Designing a minibinder for a bacterial sugar epimerase

The starting design is a 72-residue minibinder that lays two strands and a helix against dTDP-4-dehydrorhamnose 3,5-epimerase from the Patescibacteria group. All structures and binding effects here are computed estimates that still await testing in the lab.

Target sequence: MKFTETEISGVYIIEPEPKNDHRGYFERIYCLDEFNRKRINFKIAQMNRSLSFRKGTIRGIHMQKSPKSEDKLISCIQGAVFDVVIDLREESKTFGKWIGNTLSFENKKMVFVPKDVAHGTQSLQDNTVVQYPVSEFYSPELATGIRWNDPYFKITWPIQENVIVSDIDASWQLFSPHHEK

Starting binder: MAKKSALKVRKIEDNLIIMGSPENAEAVAEFFKVYDRFLERGGFFGRRRRRSRRDEEELIEELLRLAERIQR

Modelled complex:
């Protein structure tokens, strides 16, 4: 797998390296040893999958808080998504900045999302399937989010009409920045 | 504010990565008008490109003009 670090520290674009023959291809999409060589201790605890029926569906923006923070490896295994990661690490140089990238079945790209970085997607095609392993068990009392349209972060999604979002994702608390003296 | 935020679109190998912030939200929205057009045609950002080289060059040219306009 090819690892390309983004401007948000610890966020990687990951590309599989297919071996092609007359039947199709074989590719490795997870390898603990390859992550460890990048100093990423990504051990899979759960694997999740979602189907979004309609183009323009937003899922997120999600994070799980300490002490059960999670890493994620995001793949689009059918269709395409615009994938957003937003840096919420208070000591980061890139706090409040986000990275958007297209993940699709065709481009095979994956995104590694480290702990304390929030993640969301917008489906770019009907019947889009996202699959992702995570490094920690789901803990509903530690689940948190940022509203998809939070006026502080001003995340711009590629599809702005007929947006579909869950009640939960539409109701995350709006971000309030700290005042420092 | 004296400081003006620019649209940051980076090509890292085959990855076009958009760096967003509150300050560049309008520039990102303008970029998405170009992006949405290519997504509807089977996606400039996809790995499997069956489009002509001209279509890719047109998108790159639009991105460069957009970036120049924003940086001024």
């Amino acid at each position: 797998m090819k690892f390309t670090e983004t401007e948000i520290s610890g966020v990687y674009i990951i590309e599989p390296e297919p071996k092609n023959d007359h039947r199709g291809y074989f590719e490795r999409i997870y390898c603990l040893d390859e992550f460890n060589r990048k100093r990423i201790n990504f051990k899979i605890a759960q694997m999740n999958r979602s189907l979004s029926f309609r183009k323009g569906t937003i899922r997120g923006i999600h994070m799980q808080k300490s002490p059960k923070s999670e890493d994620k490896l995001i793949s689009c295994i059918q269709g395409a998504v615009f994938d957003v990661v937003i840096d919420l690490r208070e000591e980061s140089k890139t706090f409040g900045k986000w990275i958007g990238n297209t993940l699709s079945f065709e481009n095979k790209k994956m995104v590694f999302v480290p702990k304390d970085v929030a993640h969301g997607t917008q489906s770019l095609q009907d019947n889009t399937v996202v699959q992702y392993p995570v490094s920690e068990f789901y803990s509903p009392e530690l689940a948190t989010g940022i509203r998809w349209n939070d006026p502080y972060f001003k995340i711009t999604w590629p599809i702005q009409e007929n947006v579909i979002v869950s009640d939960i994702d539409a109701s995350w608390q709006l971000f309030s920045p700290h005042h420092e003296k | 504010m004296a400081k003006k935020s620019a649209l940051k679109v980076r090509k890292i190998e085959d990855n076009l990565i958009i760096m967003g912030s509150p300050e560049n939200a309008e520039a990102v929205a303008e970029f998405f008008k170009v992006y949405d057009r290519f997504l509807e045609r089977g996606g400039f950002f996809g790995r499997r490109r069956r489009r002509s080289r001209r279509d890719e060059e047109e998108l790159i040219e639009e991105l460069l003009r957009l970036a120049e306009r924003i940086q001024r």

The binder's second strand pairs with a target strand, with backbone hydrogen bonds from Ile18 to the target's Gly100 and from Gly20 to its Trp98. On the first strand, Arg10 forms a salt bridge with the target's Glu7. The first helix rests Phe32 against a largely hydrophobic patch made of the target's Phe82, Thr156, Trp157 and Pro158. Each round swaps binder residues in the running best, initially this design.

Take Lys8 to Gln, Glu40 to Ile and Arg47 to Ala: does predicted binding drop? No, it holds steady. On the helix, Glu40 only grazes the target's Lys55, while Ile40 reaches its Leu124 and Pro158. Position 8 has no stable contact either way, and position 47 gives up a faint one. The new hydrophobic contact brings no net gain, and the starting design stays.

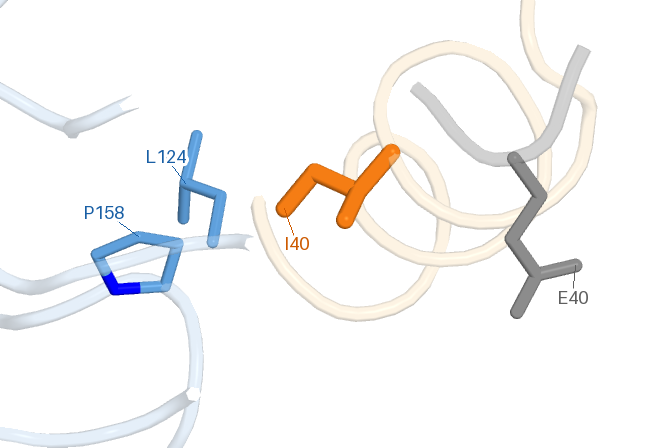
Glu40 to Ile near the target's Leu124 and Pro158, old binder overlaid on the new pose, with the old side chain gray, the new one orange and target residues blue. The close-ups each come from a single predicted structure, whose polar contacts are dashed; the text follows the consensus of the predictions, so the two can differ.

Do Phe32 to Tyr and Arg48 to Phe undermine what the running best does well? Yes, predicted binding weakens, and the variant has no reliable pose. Tyr adds a hydroxyl to the ring in the hydrophobic patch, while Phe replaces a charged loop residue that skims the target's Glu106. Either could be responsible.

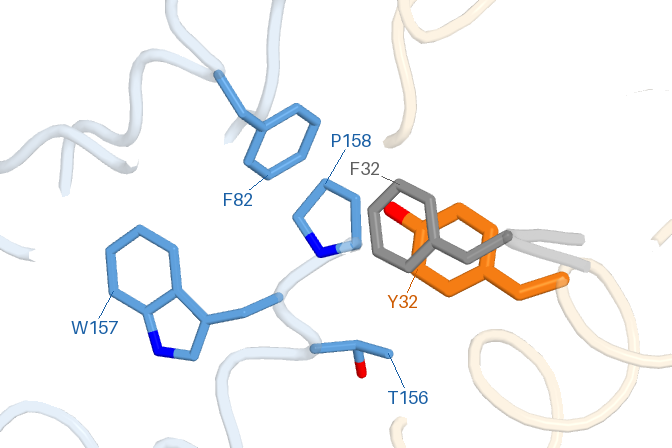
Phe32 to Tyr among the target's Phe82, Thr156, Trp157 and Pro158.

Is Glu40 to Met with Arg47 to Glu an upgrade? No, it's a predicted downgrade, with no trustworthy placement on the target. Arg47 lies close to the target's Glu106, so reversing its charge may introduce repulsion, though Met40 cannot be cleared.

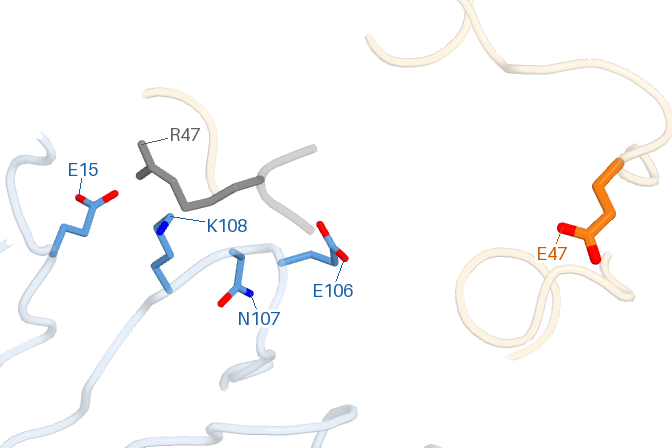
Arg47 to Glu near the target's Glu15, Glu106, Asn107 and Lys108, with the variant overlaid on the earlier pose.

With Arg10 to Asn and Met19 to Leu, does modelled binding fall? Yes, it falls, and the pose becomes uncertain. Neutral Asn cannot keep the salt bridge to the target's Glu7, a plausible cost. Leu also puts a branched side chain on the second strand, where Met lies against the target's Glu7, Lys97 and Ile99.

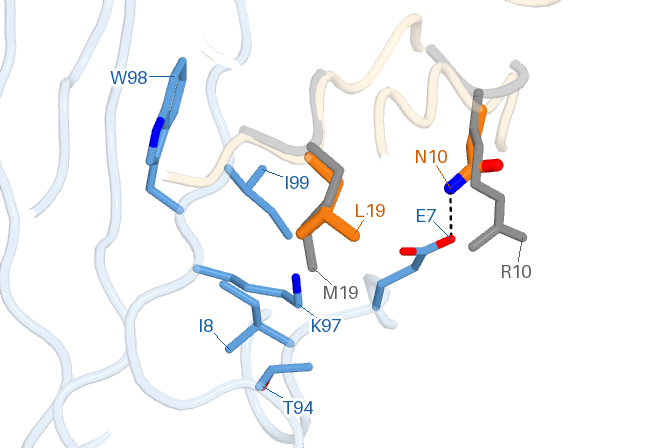
Met19 to Leu and Arg10 to Asn near the target's Glu7, Lys97 and Ile99.

Do Phe32 to Lys, Asp36 to Phe and Arg48 to Gly set the design back? No, it keeps pace in the prediction. Lys32 retains only the target's Thr156, but Phe36, one helical turn along, meets its Phe82, Trp157 and Pro158, where Asp had no lasting contact. Gly48 loses only a glancing touch. One ring seems to stand in for the other, and the starting design remains the running best.

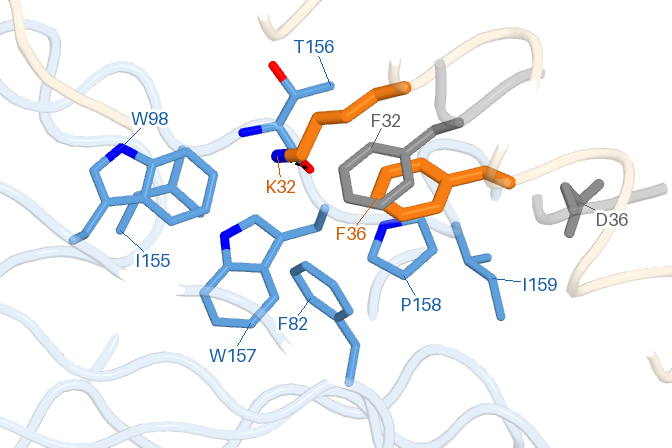
Phe32 to Lys and Asp36 to Phe beside the target's Phe82, Thr156, Trp157 and Pro158.

Does the trio of Asp14 to Gln, Ile17 to Val and Val28 to Leu improve things? No, expected binding is worse, and no dependable pose emerges. Gln removes a negative charge near the target's Glu15, which looks helpful on paper. But Val shortens the strand residue touching the target's Ile13, and Leu enlarges the helix residue against its Trp98 and Thr156. Either might spoil the fit.

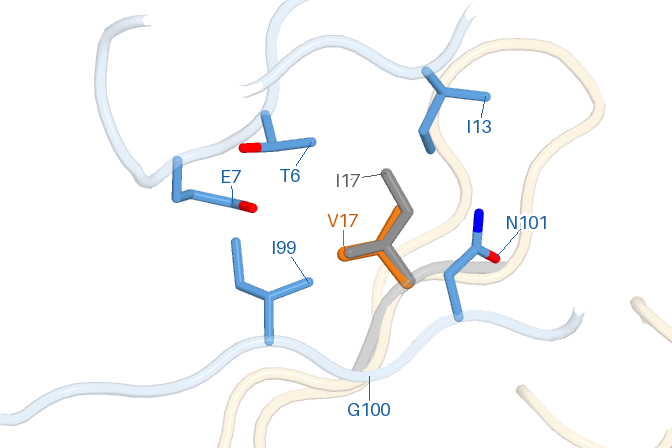
Ile17 to Val near the target's Thr6, Ile13 and Ile99.

Now consider Asp36 to Phe with Phe45 to Leu: does predicted binding drop? No, it climbs, and both swaps carry forward. Previously idle, position 36 now covers the target's Phe82, Thr156, Trp157 and Pro158, this time with Phe32 still in place. Loop residue 45 leaves the target's Thr102 and makes backbone hydrogen bonds with its Ser104 and Asn107. Two rings may bury the patch better than one, but the pose also shifts, losing Ile18's bond to the target's Gly100, so the credit is hard to divide.

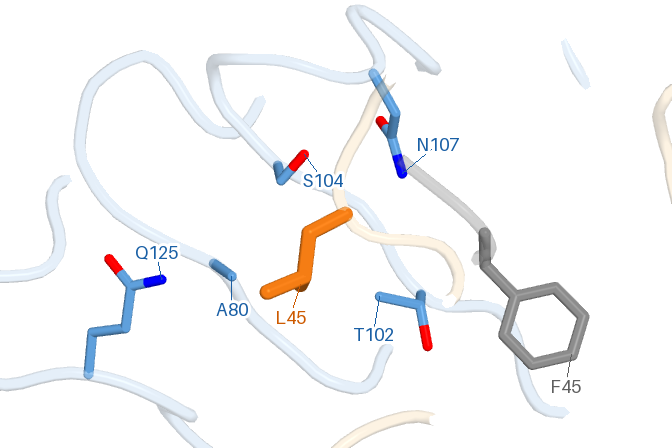
Phe45 to Leu near the target's Thr102, Ser104 and Asn107, old binder overlaid on the new pose.

Do Phe32 to Tyr and Lys33 to Arg erode that progress? No, they build on it in the model, giving a new running best. Tyr32 keeps Phe's contacts with the target's Phe82, Trp98 and Thr156 and adds a hydrogen bond to the backbone of its Gly100. Position 33 stays out of the interface, which makes the hydroxyl the likelier contributor. Tyr32 also appears in the weaker second round, so its setting or companion swap seems to matter.

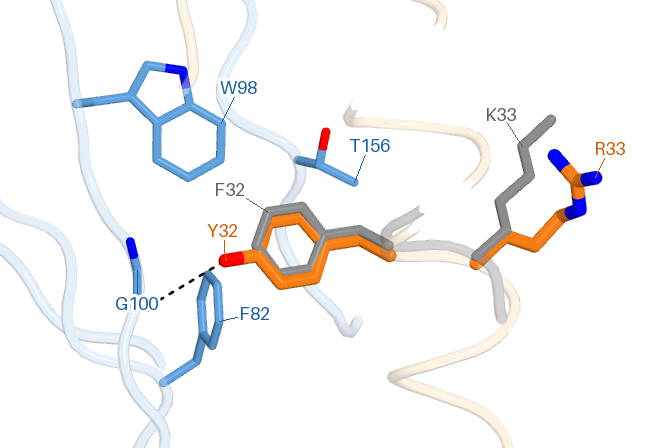
Phe32 to Tyr and Lys33 to Arg, with the target's Phe82, Trp98, Gly100 and Thr156.

Are Phe36 to Leu, Phe44 to Tyr and Arg48 to Glu a step up? No, they are a large predicted step down, leaving no credible pose. Leu may be too small to cover the patch as Phe36 does. The loop changes too, however: residue 44 bonds through its backbone to the target's Asn107 in the running best, and residue 48, though out of contact, reverses charge.

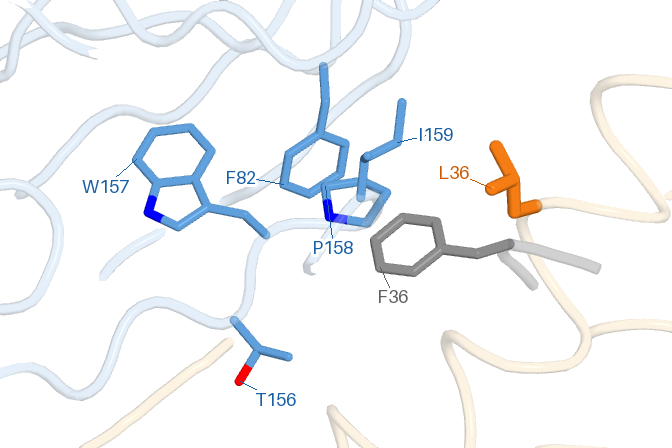
Phe36 to Leu beside the target's Phe82, Trp157, Pro158 and Ile159.

Given Met19 to Ser, Pro22 to Ser and Phe44 to Ala, does computed binding decline? No, it rises, and this becomes the running best. Ser19 keeps only the target's Ile99 from Met's broad footprint. Residue 22 leaves the target's Tyr152 and just brushes its Thr156, while the backbone of residue 44 switches from the target's Asn107 to its Ser104. The binder shifts, bringing Ile17 onto the target's Ile99 and Leu7 onto its Thr156, but losing Gly20's bond to its Trp98. Smaller side chains may let it settle differently, though the contacts alone don't explain the gain.

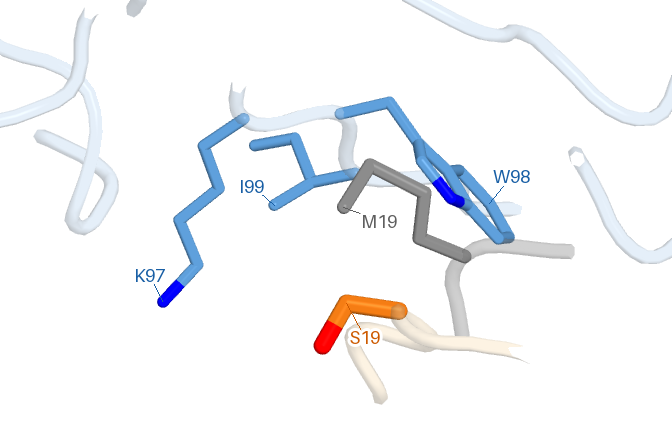
Met19 to Ser beside the target's Lys97, Trp98 and Ile99, old binder overlaid on the new pose.

Do Arg10 to His and Leu45 to His undercut the running best? Yes, predicted binding is far weaker. The salt bridge to the target's Glu7 becomes a hydrogen bond, as suits a shorter, mostly neutral side chain. His45 loses the backbone bond that Leu now makes to the target's Gln125, and neighboring Ala44 lets go of its Ser104. Two separate anchors appear to loosen at once.

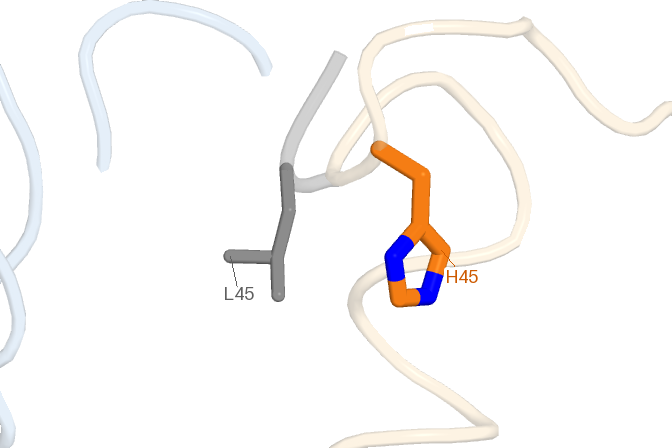
Leu45 to His, old binder overlaid on the new pose, with no target residue near enough to draw.

Is Asp14 to Phe with Ser19 to Tyr an upgrade? No, it's a steep modelled downgrade, without a convincing pose. Asp14 sits in the turn between the strands, its backbone bonded to the target's Lys109, and Phe may disfavor that turn. Tyr could also crowd the spot where little Ser meets the target's Ile99.

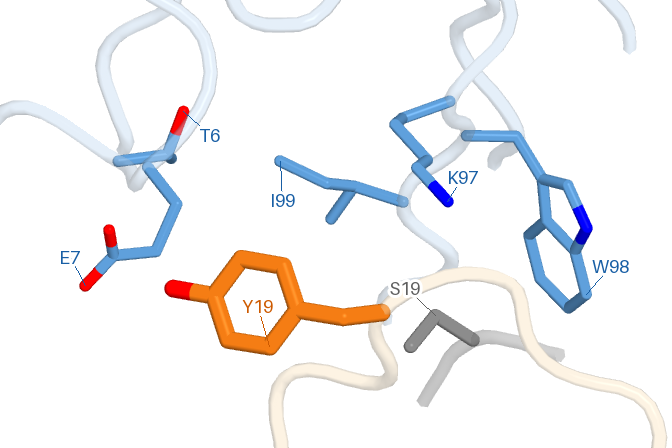
Ser19 to Tyr near the target's Glu7, Lys97, Trp98 and Ile99.

With Leu45 to Ala and Gly46 to Ser, does expected binding drop? Yes, sharply. Residue 45 loses its backbone bond to the target's Gln125, residue 46 its light touch on the target's Glu106, and Ala44 its bond to the target's Ser104. On the helix, Tyr35 and Phe36 part from the target's Phe82 and Ile159, respectively. Leu's bulk or Gly's flexibility may be needed to shape this loop.

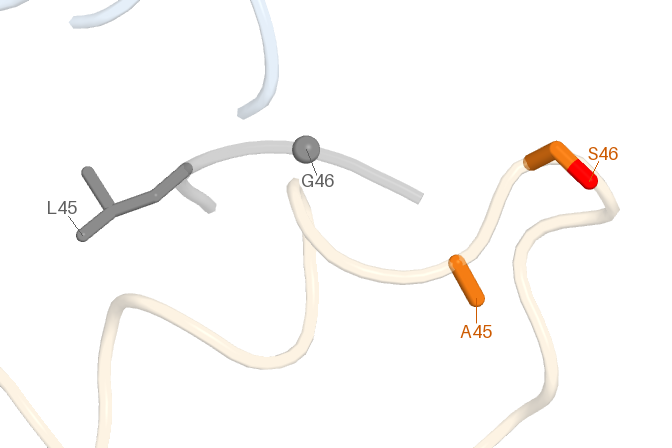
Leu45 to Ala and Gly46 to Ser, old binder overlaid on the new pose, with no target residue in drawing range.

Do Ile18 to Phe and Ser21 to Leu work against the running best? Yes, heavily, according to the prediction. Locally little seems amiss: Phe18 keeps Ile's current contact with the target's Phe82 and backbone bond to its Gly100, while Leu21 retains the target's Lys154 and adds its Phe153. Farther off, Arg10's salt bridge disappears, as do Leu7's contact with the target's Thr156 and Glu13's with its Thr4. The extra bulk may nudge the first strand away.

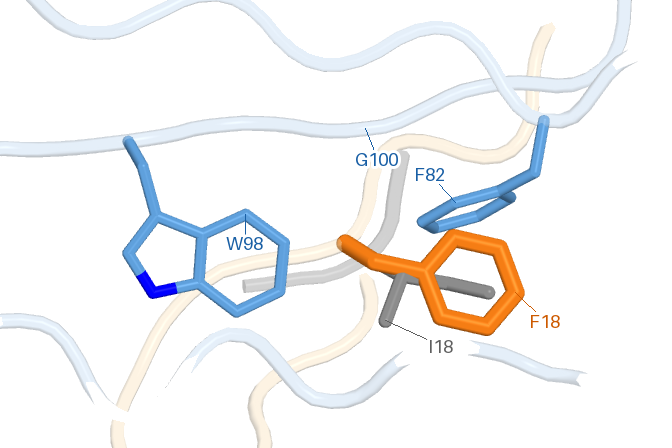
Ile18 to Phe beside the target's Phe82, Trp98 and Gly100.

Are Gly20 to Val and Leu45 to Ile an improvement? No, predicted binding is much worse, and the binder finds no reliable position. In the running best, both residues bond through their backbones, Gly20 to the target's Thr156 and Leu45 to its Gln125. Val and Ile branch right beside the backbone, which may restrict the shapes these loops need.

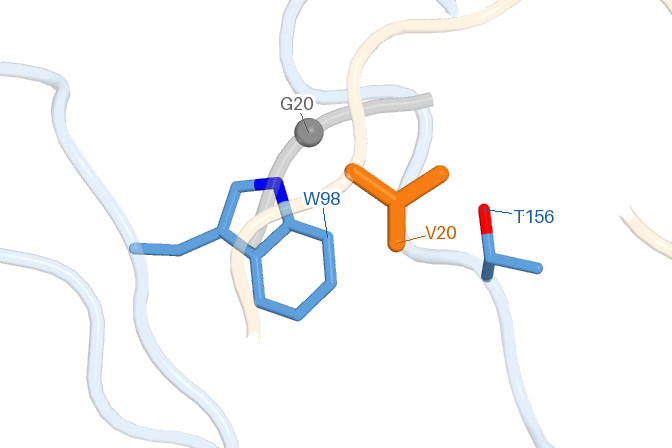
Gly20 to Val near the target's Trp98 and Thr156.

The best design overall comes from round ten and combines Met19 to Ser, Pro22 to Ser, Phe32 to Tyr, Lys33 to Arg, Asp36 to Phe, Phe44 to Ala and Phe45 to Leu. It is predicted to bind far better than the start, with a confidently modelled interface.

Final binder: MAKKSALKVRKIEDNLIISGSSENAEAVAEFYRVYFRFLERGGALGRRRRRSRRDEEELIEELLRLAERIQR

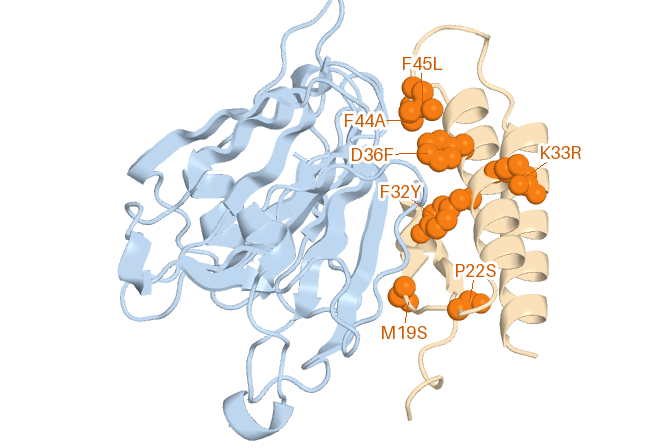
The final complex, target pale blue and binder pale orange, with side chains that differ from the start as orange spheres.

For this target, the predictions favor a helix with an aromatic face. In the final pose, the binder's Tyr32 lies against the target's Thr156, Trp157 and Pro158, its hydrogen bond now going to the Thr156 backbone. Tyr35 meets the target's Phe82 and Thr102, and Phe36 covers its Leu124, Pro158 and Ile159. Along the strands, they favor Arg10's positive charge opposite the target's Glu7, Ile17 against its Ile13 and Ile99, and Ile18 paired with its Gly100, followed by small residues at 19 and 20. In the loop after the helix, Ala44 and Leu45, followed by Gly46, present backbone to the target's Ser104 and Gln125.

The predictions disfavor giving up Arg10, adding bulk at binder positions 18 to 21, trimming Phe36 to Leu, and replacing Leu45 with His, Ala or Ile. Every swap here has companions, so these preferences are inferred from combinations.